# Mutating a minibinder against a Rheinheimera Sel1 repeat family protein

Our target is a Sel1 repeat family protein from Rheinheimera: MKMLMTLTAVLLSSQVFASAPEEVVIKDFEYTNKYELALRQTKHSDKGKAFPVLLEYAKYGEKLAQYMVGTFYLSGIGTEANPTEGLIWIGTALEQRTAEWQRTYDNITAKLPDDQKAMLNDLVKKRIELYGVQAQKMSCRNEAAVMGSNKRYHVCTKIRDGAQRVTVVKYPNS

Our starting binder: MIKYSLKVKITPESKDYSYDELVKLQKSIIKFLEENEEYFLELFDFFFNNGFLDDDGDIVPYI

The predicted pose of the binder on its target:
Amino acid sequence: MKMLMTLTAVLLSSQVFASAPEEVVIKDFEYTNKYELALRQTKHSDKGKAFPVLLEYAKYGEKLAQYMVGTFYLSGIGTEANPTEGLIWIGTALEQRTAEWQRTYDNITAKLPDDQKAMLNDLVKKRIELYGVQAQKMSCRNEAAVMGSNKRYHVCTKIRDGAQRVTVVKYPNS
Amino acid sequence: MIKYSLKVKITPESKDYSYDELVKLQKSIIKFLEENEEYFLELFDFFFNNGFLDDDGDIVPYI
């Protein structure tokens, strides 16, 4: 007498479990005003007060915020100094490989032993997967700085919908 | 002069590495920064001046 075991494998759909990303829609006006206030705060002697908002916008994919947060971590401005976290954020800001910033990052990281440089690069890659331009729905392009100029700026901006809103992607345990 | 802690931040990205591996990385970065303090300070000026301000000293919203 043979018993037929039917295995209903409900396997591992819960493997996406840990941190299902949440899309949050924000009015463009509110998104922009909060960010601009933080950026202007960085021109004051107490610029460290901007760190919490800059970190929020670094996680929203804003490259300038990612760079500033990185430098704040390196210098201990507005946060306990954390040089590894600083370099990971600067490397994340360099996702689009603007030459001047990339040269500076390469100069810093050239002093690391090869295995630790590879480890840092892997950590940067993984952060880009969460807060990079694709993950955070950014659009990037090179724009001429002024009419007729050869100088170009690399620009990344949030994609706006038809109702003047932007989308950020949040990760619950980040 | 900046004093660096050996505390490391554990993040979802770092879960594939042991705490000891992350501390070793942080030690190497700290060693470089401490041995090159003048270079490090020039690096911050370079970042700030070349990436974030226009010719008038205003914050450029683009990177």

Every structure and binding outcome here comes from prediction, and none is measured.

## F52I and L53H

The F52I, L53H mutant is predicted to bind about as tightly as the starting design, which we keep. In the binder's first strand, F52 lies against target L64, Y67, M68 and W101, while the smaller isoleucine reaches only L64 and Y67. Next door, L53 grazes target K43, and histidine finds no steady partner.

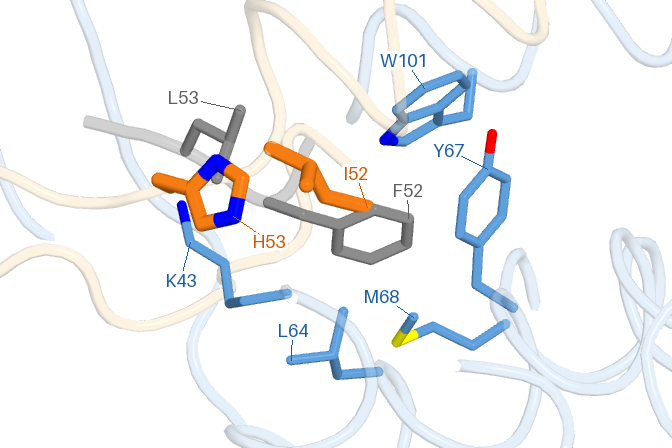
F52I and L53H by target K43, L64, Y67, M68 and W101, with old side chains gray, new ones orange and target residues blue. Dashes in these pictures mark polar contacts in a single prediction; the discussion ignores those that don't recur across predictions.

## L43K, L53Y and I63L

For L43K, L53Y and I63L, the predicted verdict is stabilizing, making this the best design so far. On the binder's helix, L43 packs against target T104 and I108; lysine keeps T104 and adds a salt bridge to target E100. Binder Y53 hydrogen-bonds to the backbone of target L39 and rests on target K43. The terminal residue trades target K63, W101, H154 and V155 for Y153. The new polar contacts may help, but we can't divide the credit.

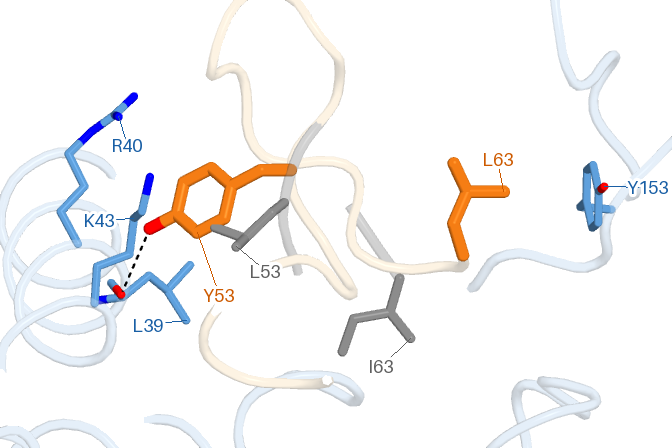
I63L and L53Y near target L39, R40, K43 and Y153, with the old binder laid onto the new pose.

## K9E

Once K9E is introduced, the predicted interaction strengthens, and we carry it forward. This loop lysine has a salt bridge to target E85, whereas glutamate makes no steady contact, so the local contacts don't explain the gain. Farther away, binder F52 leaves target L64 and M68 for T98 and E100.

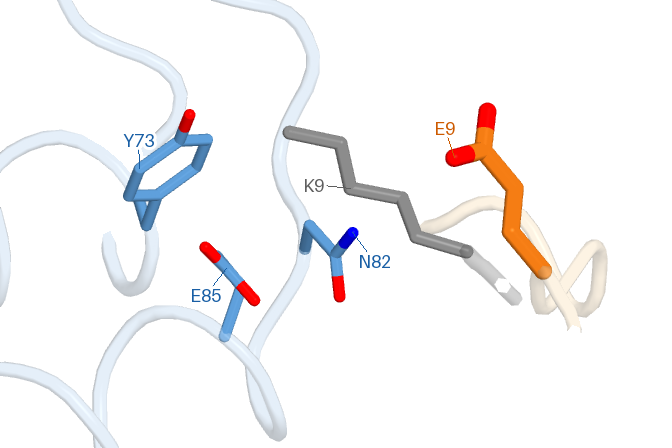
K9E with target Y73, N82 and E85.

## F32L and F52W

With F32L and F52W, we get a far worse predicted binder than the best design so far. On the helix, leucine keeps target I108 and swaps N107 for K111 and L112. Tryptophan moves from target T98, E100 and W101 to L64, Y67 and M68. The pose shifts and binder K43 loses its salt bridge, perhaps to accommodate the larger ring, though either mutation could be responsible.

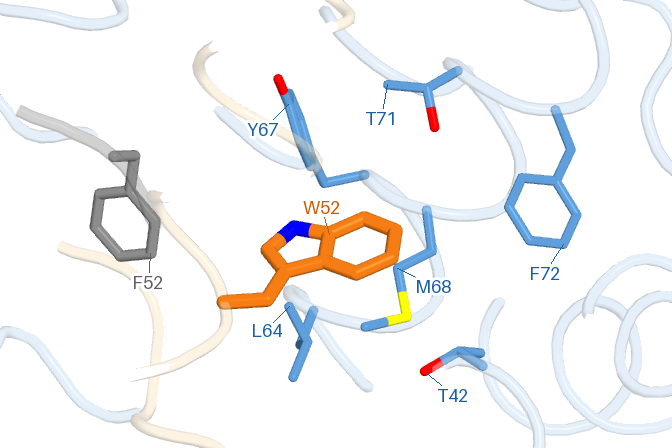
F52W near target L64, Y67 and M68, with the old binder laid onto the new pose.

## Y62F

With Y62F in the sequence, predicted affinity is about unchanged, so we keep tyrosine. Removing this loop residue's hydroxyl costs a hydrogen bond to target T42, but the ring still packs on target K43, L64 and M68. The ring seems to be what matters.

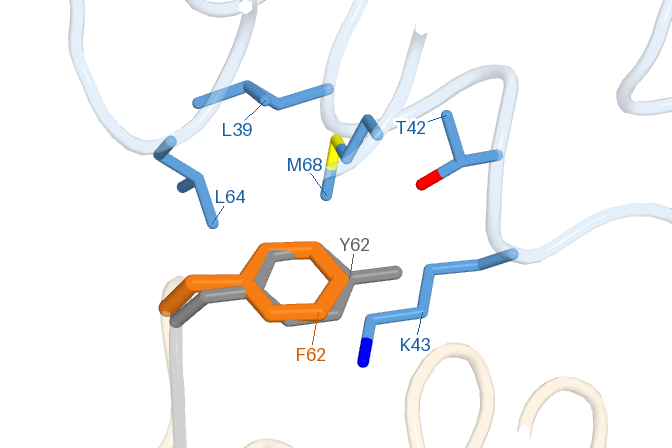
Y62F among target T42, K43, L64 and M68.

## F47I

The F47I mutant is predicted to bind less tightly than the best design so far. From the helix, phenylalanine spans target L64, Y67 and M68, while isoleucine reaches only Y67. This hydrophobic patch apparently needs a broad side chain to cover it.

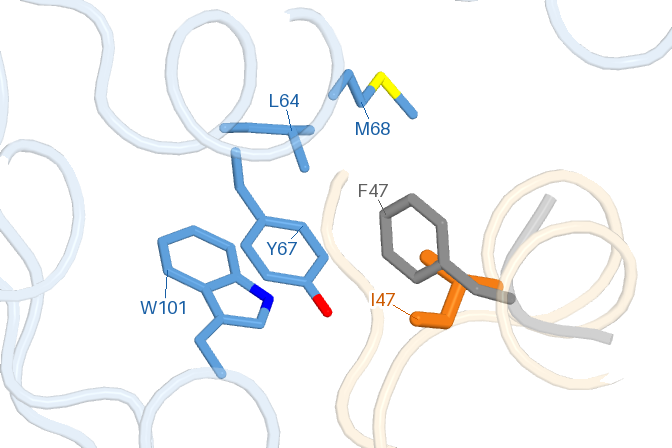
F47I facing target L64, Y67, M68 and W101.

## D16N, L22K and L33Y

Together, D16N, L22K and L33Y are predicted to be strongly destabilizing for binding. Neutralizing the binder's loop aspartate removes its salt bridge to target K126. Helix position 22 only brushes the target either way. Binder L33 nestles against target P83 and I108, whereas tyrosine merely skims L74 and S75. The pose shifts, possibly because the ring doesn't fit there.

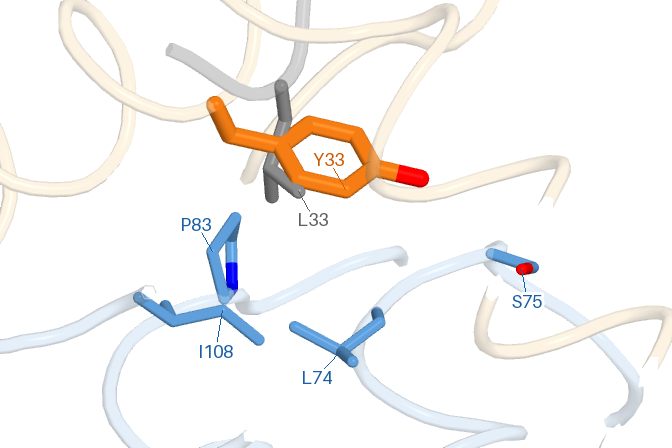
L33Y with target L74, S75, P83 and I108.

## K43S, F47H and D55Y

Once we introduce K43S, F47H and D55Y, the modelled interaction weakens sharply. Serine gives up the salt bridge to target E100. Histidine hydrogen-bonds to that glutamate but abandons target L64, Y67 and M68. In the loop, tyrosine replaces a salt bridge to target R103 with packing on A99. Lost charge pairing and lost hydrophobic cover probably both contribute.

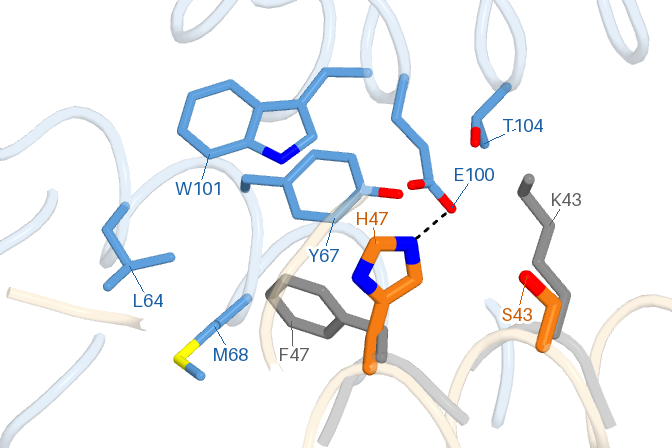
F47H and K43S near target L64, Y67, M68, E100 and T104.

## Y4D and L33F

The Y4D, L33F mutant is a far worse binder in the prediction. The binder's loop tyrosine packs on target A81 and P83 and hydrogen-bonds to the backbone of L74; aspartate does none of this. Phenylalanine leaves target P83 and I108 for L74. Again an aromatic residue at 33 accompanies a shifted pose, though losing Y4 could also explain the result.

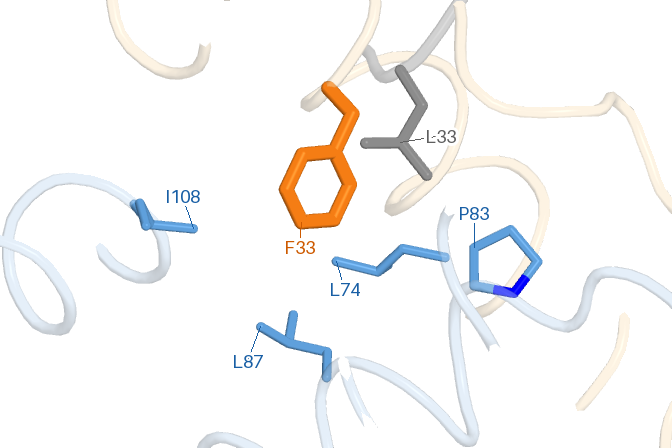
L33F with target L74, P83, L87 and I108.

## Q26F, L33F and F48L

With Q26F, L33F and F48L in the helix, expected affinity is much lower, and the pose moves. Position 26 still touches target T84, but a phenyl ring cannot make glutamine's hydrogen bonds. Binder F33 reaches target L74 and P83 but misses I108. Binder F48 packs against target T42, K47, M68 and F72, while leucine holds none of them. Any of these losses could matter.

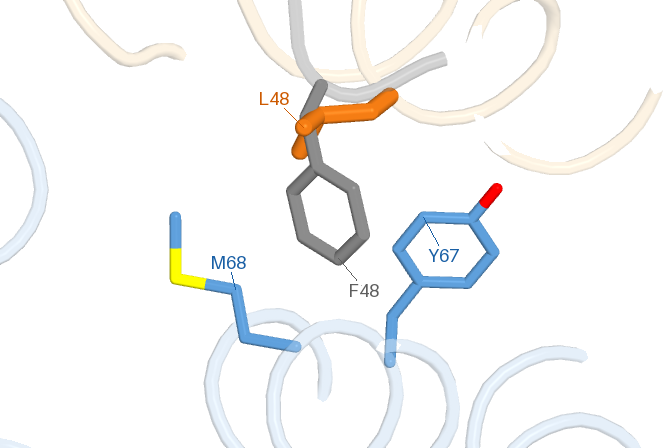
F48L near target Y67 and M68, with the old binder laid onto the new pose.

## L25I

The L25I mutant is predicted to bind far less tightly than the best design so far. This helix leucine sits against target T84, Q116 and M119. Isoleucine branches closer to the backbone, which may spoil the fit, but the mutant can't be placed reliably on the target, so that is a guess.

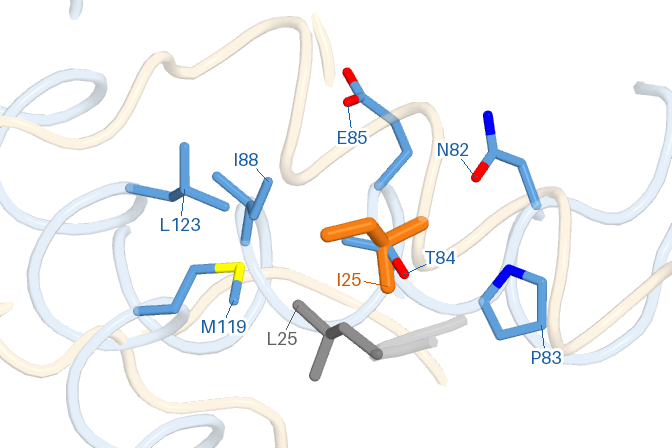
L25I near target T84, M119 and L123, with the mutant laid onto the earlier design's pose.

## F44Y

For F44Y, the computed verdict is destabilizing. This helix phenylalanine packs on target T71, L74 and T104, and tyrosine keeps no steady contact. A hydroxyl is costly to bury without a partner, which may be the trouble.

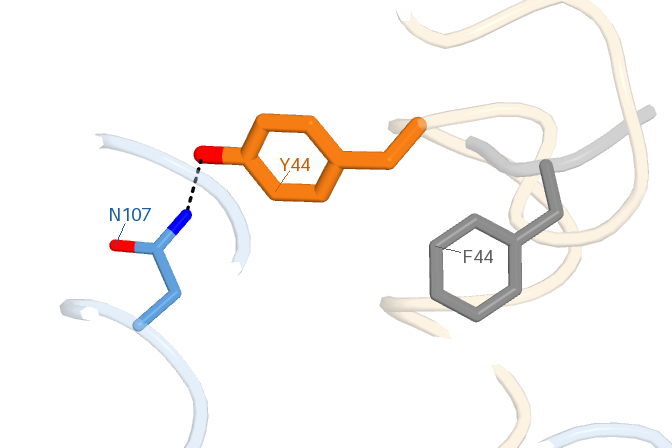
F44Y near target N107, with the old binder laid onto the new pose.

## E13M, K43F and L63E

Once E13M, K43F and L63E go in, the predicted interaction weakens greatly and the pose shifts. In the loop, methionine still packs on target K126 and R127 but cannot form the salt bridge to R127. Phenylalanine likewise keeps target T104 and forfeits the bridge to E100. Binder L63, by now resting on target L39, R40 and K43, becomes a glutamate that only grazes A99 and Y153. Packing alone doesn't seem to replace these charge pairs.

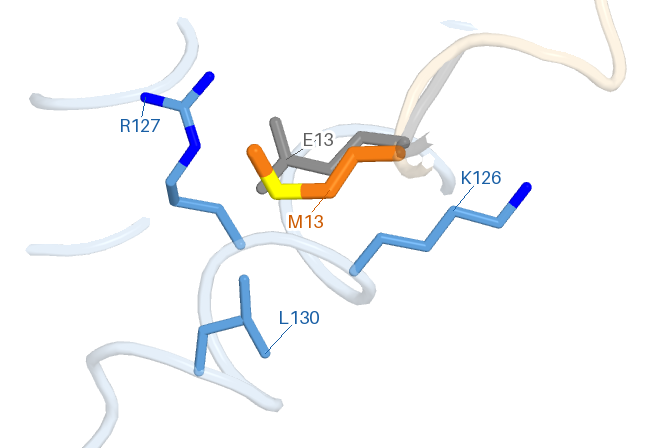
E13M beside target K126, R127 and L130.

## Q26L, N49E and D56Y

The Q26L, N49E, D56Y mutant is a worse predicted binder than the best design so far. Leucine exchanges hydrogen bonds to target T84 for packing on P83. Helix position 49 has little contact to lose, but tyrosine in the loop gives up the salt bridge to target K151. The missing polar contacts are the likely cost.

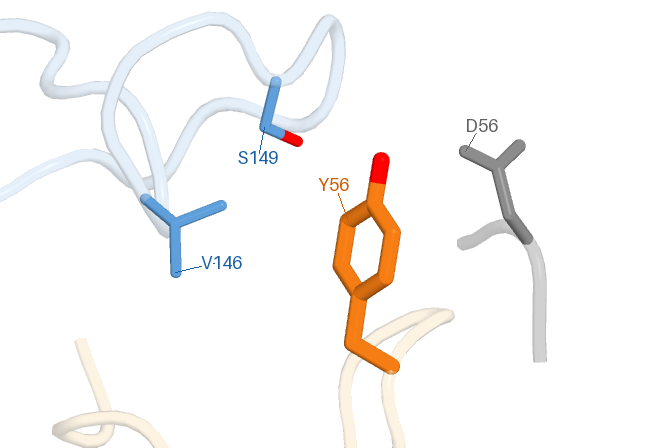
D56Y near target V146 and S149, with the old binder laid onto the new pose.

## K43F, F44M and L63E

With K43F, F44M and L63E in place, computed affinity is far lower. The salt bridge to target E100 goes again, and methionine keeps target T71 but loses L74 and T104. This time binder E63 pairs with target K151, which apparently can't offset what is lost.

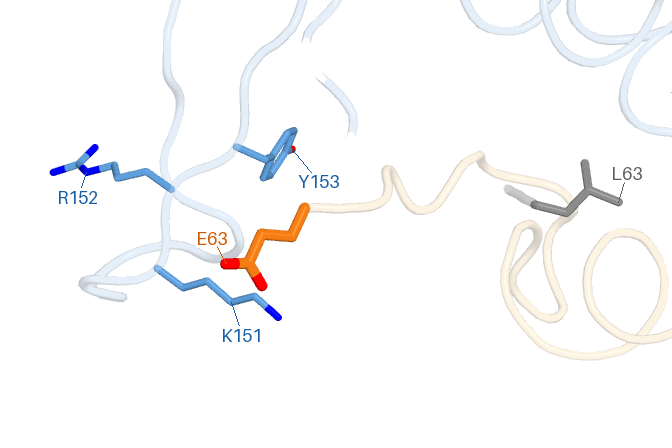
L63E near target K151, R152 and Y153, with the old binder laid onto the new pose.

## I2V and F40Y

The I2V, F40Y mutant is predicted to bind more tightly, and becomes the best design so far. Valine in the loop still touches target S75, and tyrosine on the helix still packs on target I108, so these contacts don't explain the gain. Subtle repacking might: binder L41 now meets target S75, and binder N49 gains a backbone hydrogen bond to target K43.

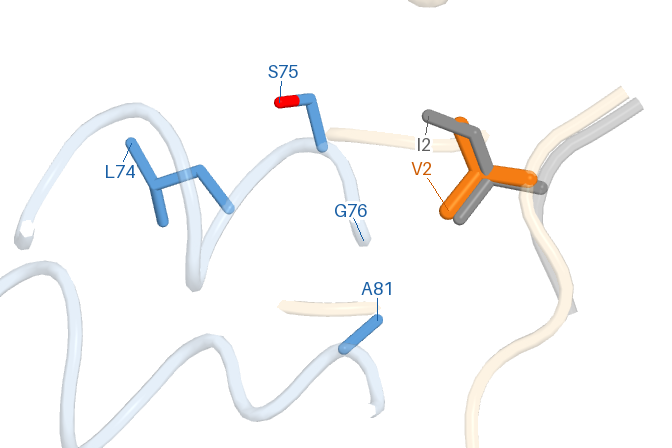
I2V with target L74, S75, G76 and A81.

## S14F, D16Q and L41Q

For S14F, D16Q and L41Q, the predicted effect on binding is destabilizing. In the loop, phenylalanine adds packing on target I88 and L123, while Q16 replaces the salt bridge to target K126 with hydrogen bonds to D122 and K126. On the helix, Q41 loses target S75. The losses seem to outweigh the new contacts.

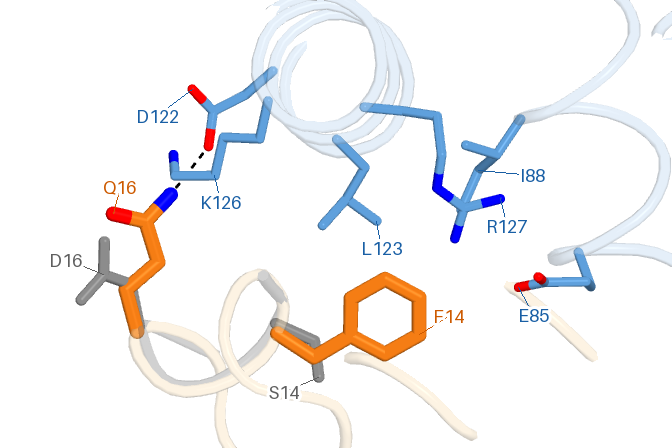
S14F and D16Q near target I88, D122, L123 and K126.

## I29L and L63I

Once I29L and L63I are introduced, the predicted interaction stays about the same, and we keep neither. On the helix, leucine retains target P83, T84 and L87 and adds L112. The terminal isoleucine retains target L39, R40 and K43. Both sites appear to accept either isomer.

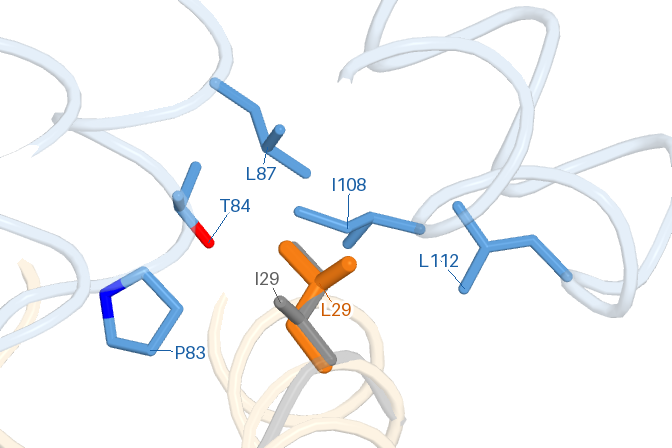
I29L against target P83, T84, L87 and L112.

## K24R, F32N and F48K

With K24R, F32N and F48K on the helix, we get a far worse predicted binder and a shifted pose. Arginine, like lysine, only brushes target Q116. Asparagine trades packing on target N107 and I108 for a hydrogen bond to the I108 backbone. Binder K48 loses the whole site around target M68 and F72, as leucine did, suggesting that it needs the ring.

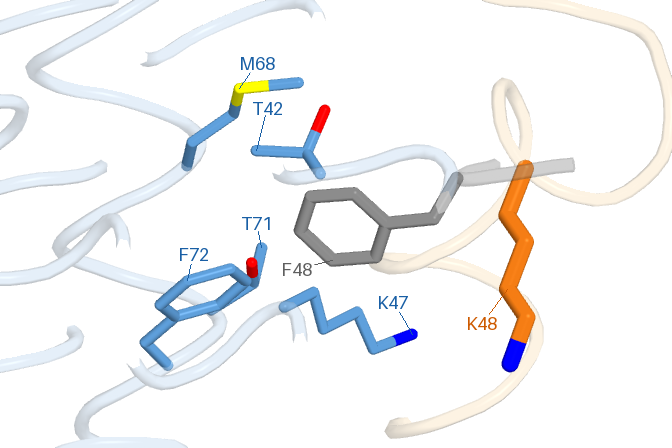
F48K facing target T42, K47, M68, T71 and F72.

## What this target wants from a binder

The best design overall carries I2V, K9E, F40Y, L43K, L53Y and I63L, and is predicted to bind far better than the start, with a confidently modelled interface.

Its sequence: MVKYSLKVEITPESKDYSYDELVKLQKSIIKFLEENEEYYLEKFDFFFNNGFYDDDGDIVPYL

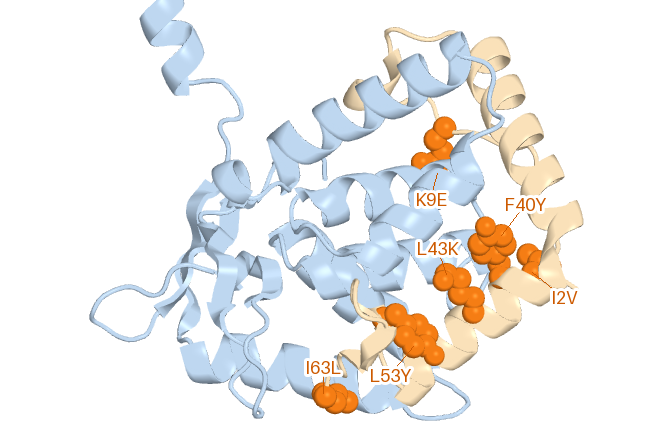
The final complex, with the target pale blue, the binder pale orange and side chains that differ from the start as orange spheres.

The predictions favor a helix with a closely fitted hydrophobic face. Single mutations support binder L25 against target T84, Q116 and M119, F44 against target T71, L74 and T104, and F47 against target L64, Y67 and M68. Combined mutations suggest keeping phenylalanine at binder positions 32 and 48, and leucine at 33.

Around that face, they favor matched polar partners, although these are only changed in combination: binder K43 with target E100, E13 with target R127, D16 with target K126, D56 with target K151, and Q26 with target T84. They also prefer glutamate to lysine at binder position 9, for no clear reason. There is some freedom at 29 and 63, which take leucine or isoleucine, and at 62, which takes either tyrosine or phenylalanine.

The predictions argue against aromatic rings at 33, smaller or charged replacements for the helix's central phenylalanines, and trading salt bridges for hydrophobic bulk. Even changes as modest as L25I and F44Y are predicted to weaken binding, so shape seems to count as much as chemistry.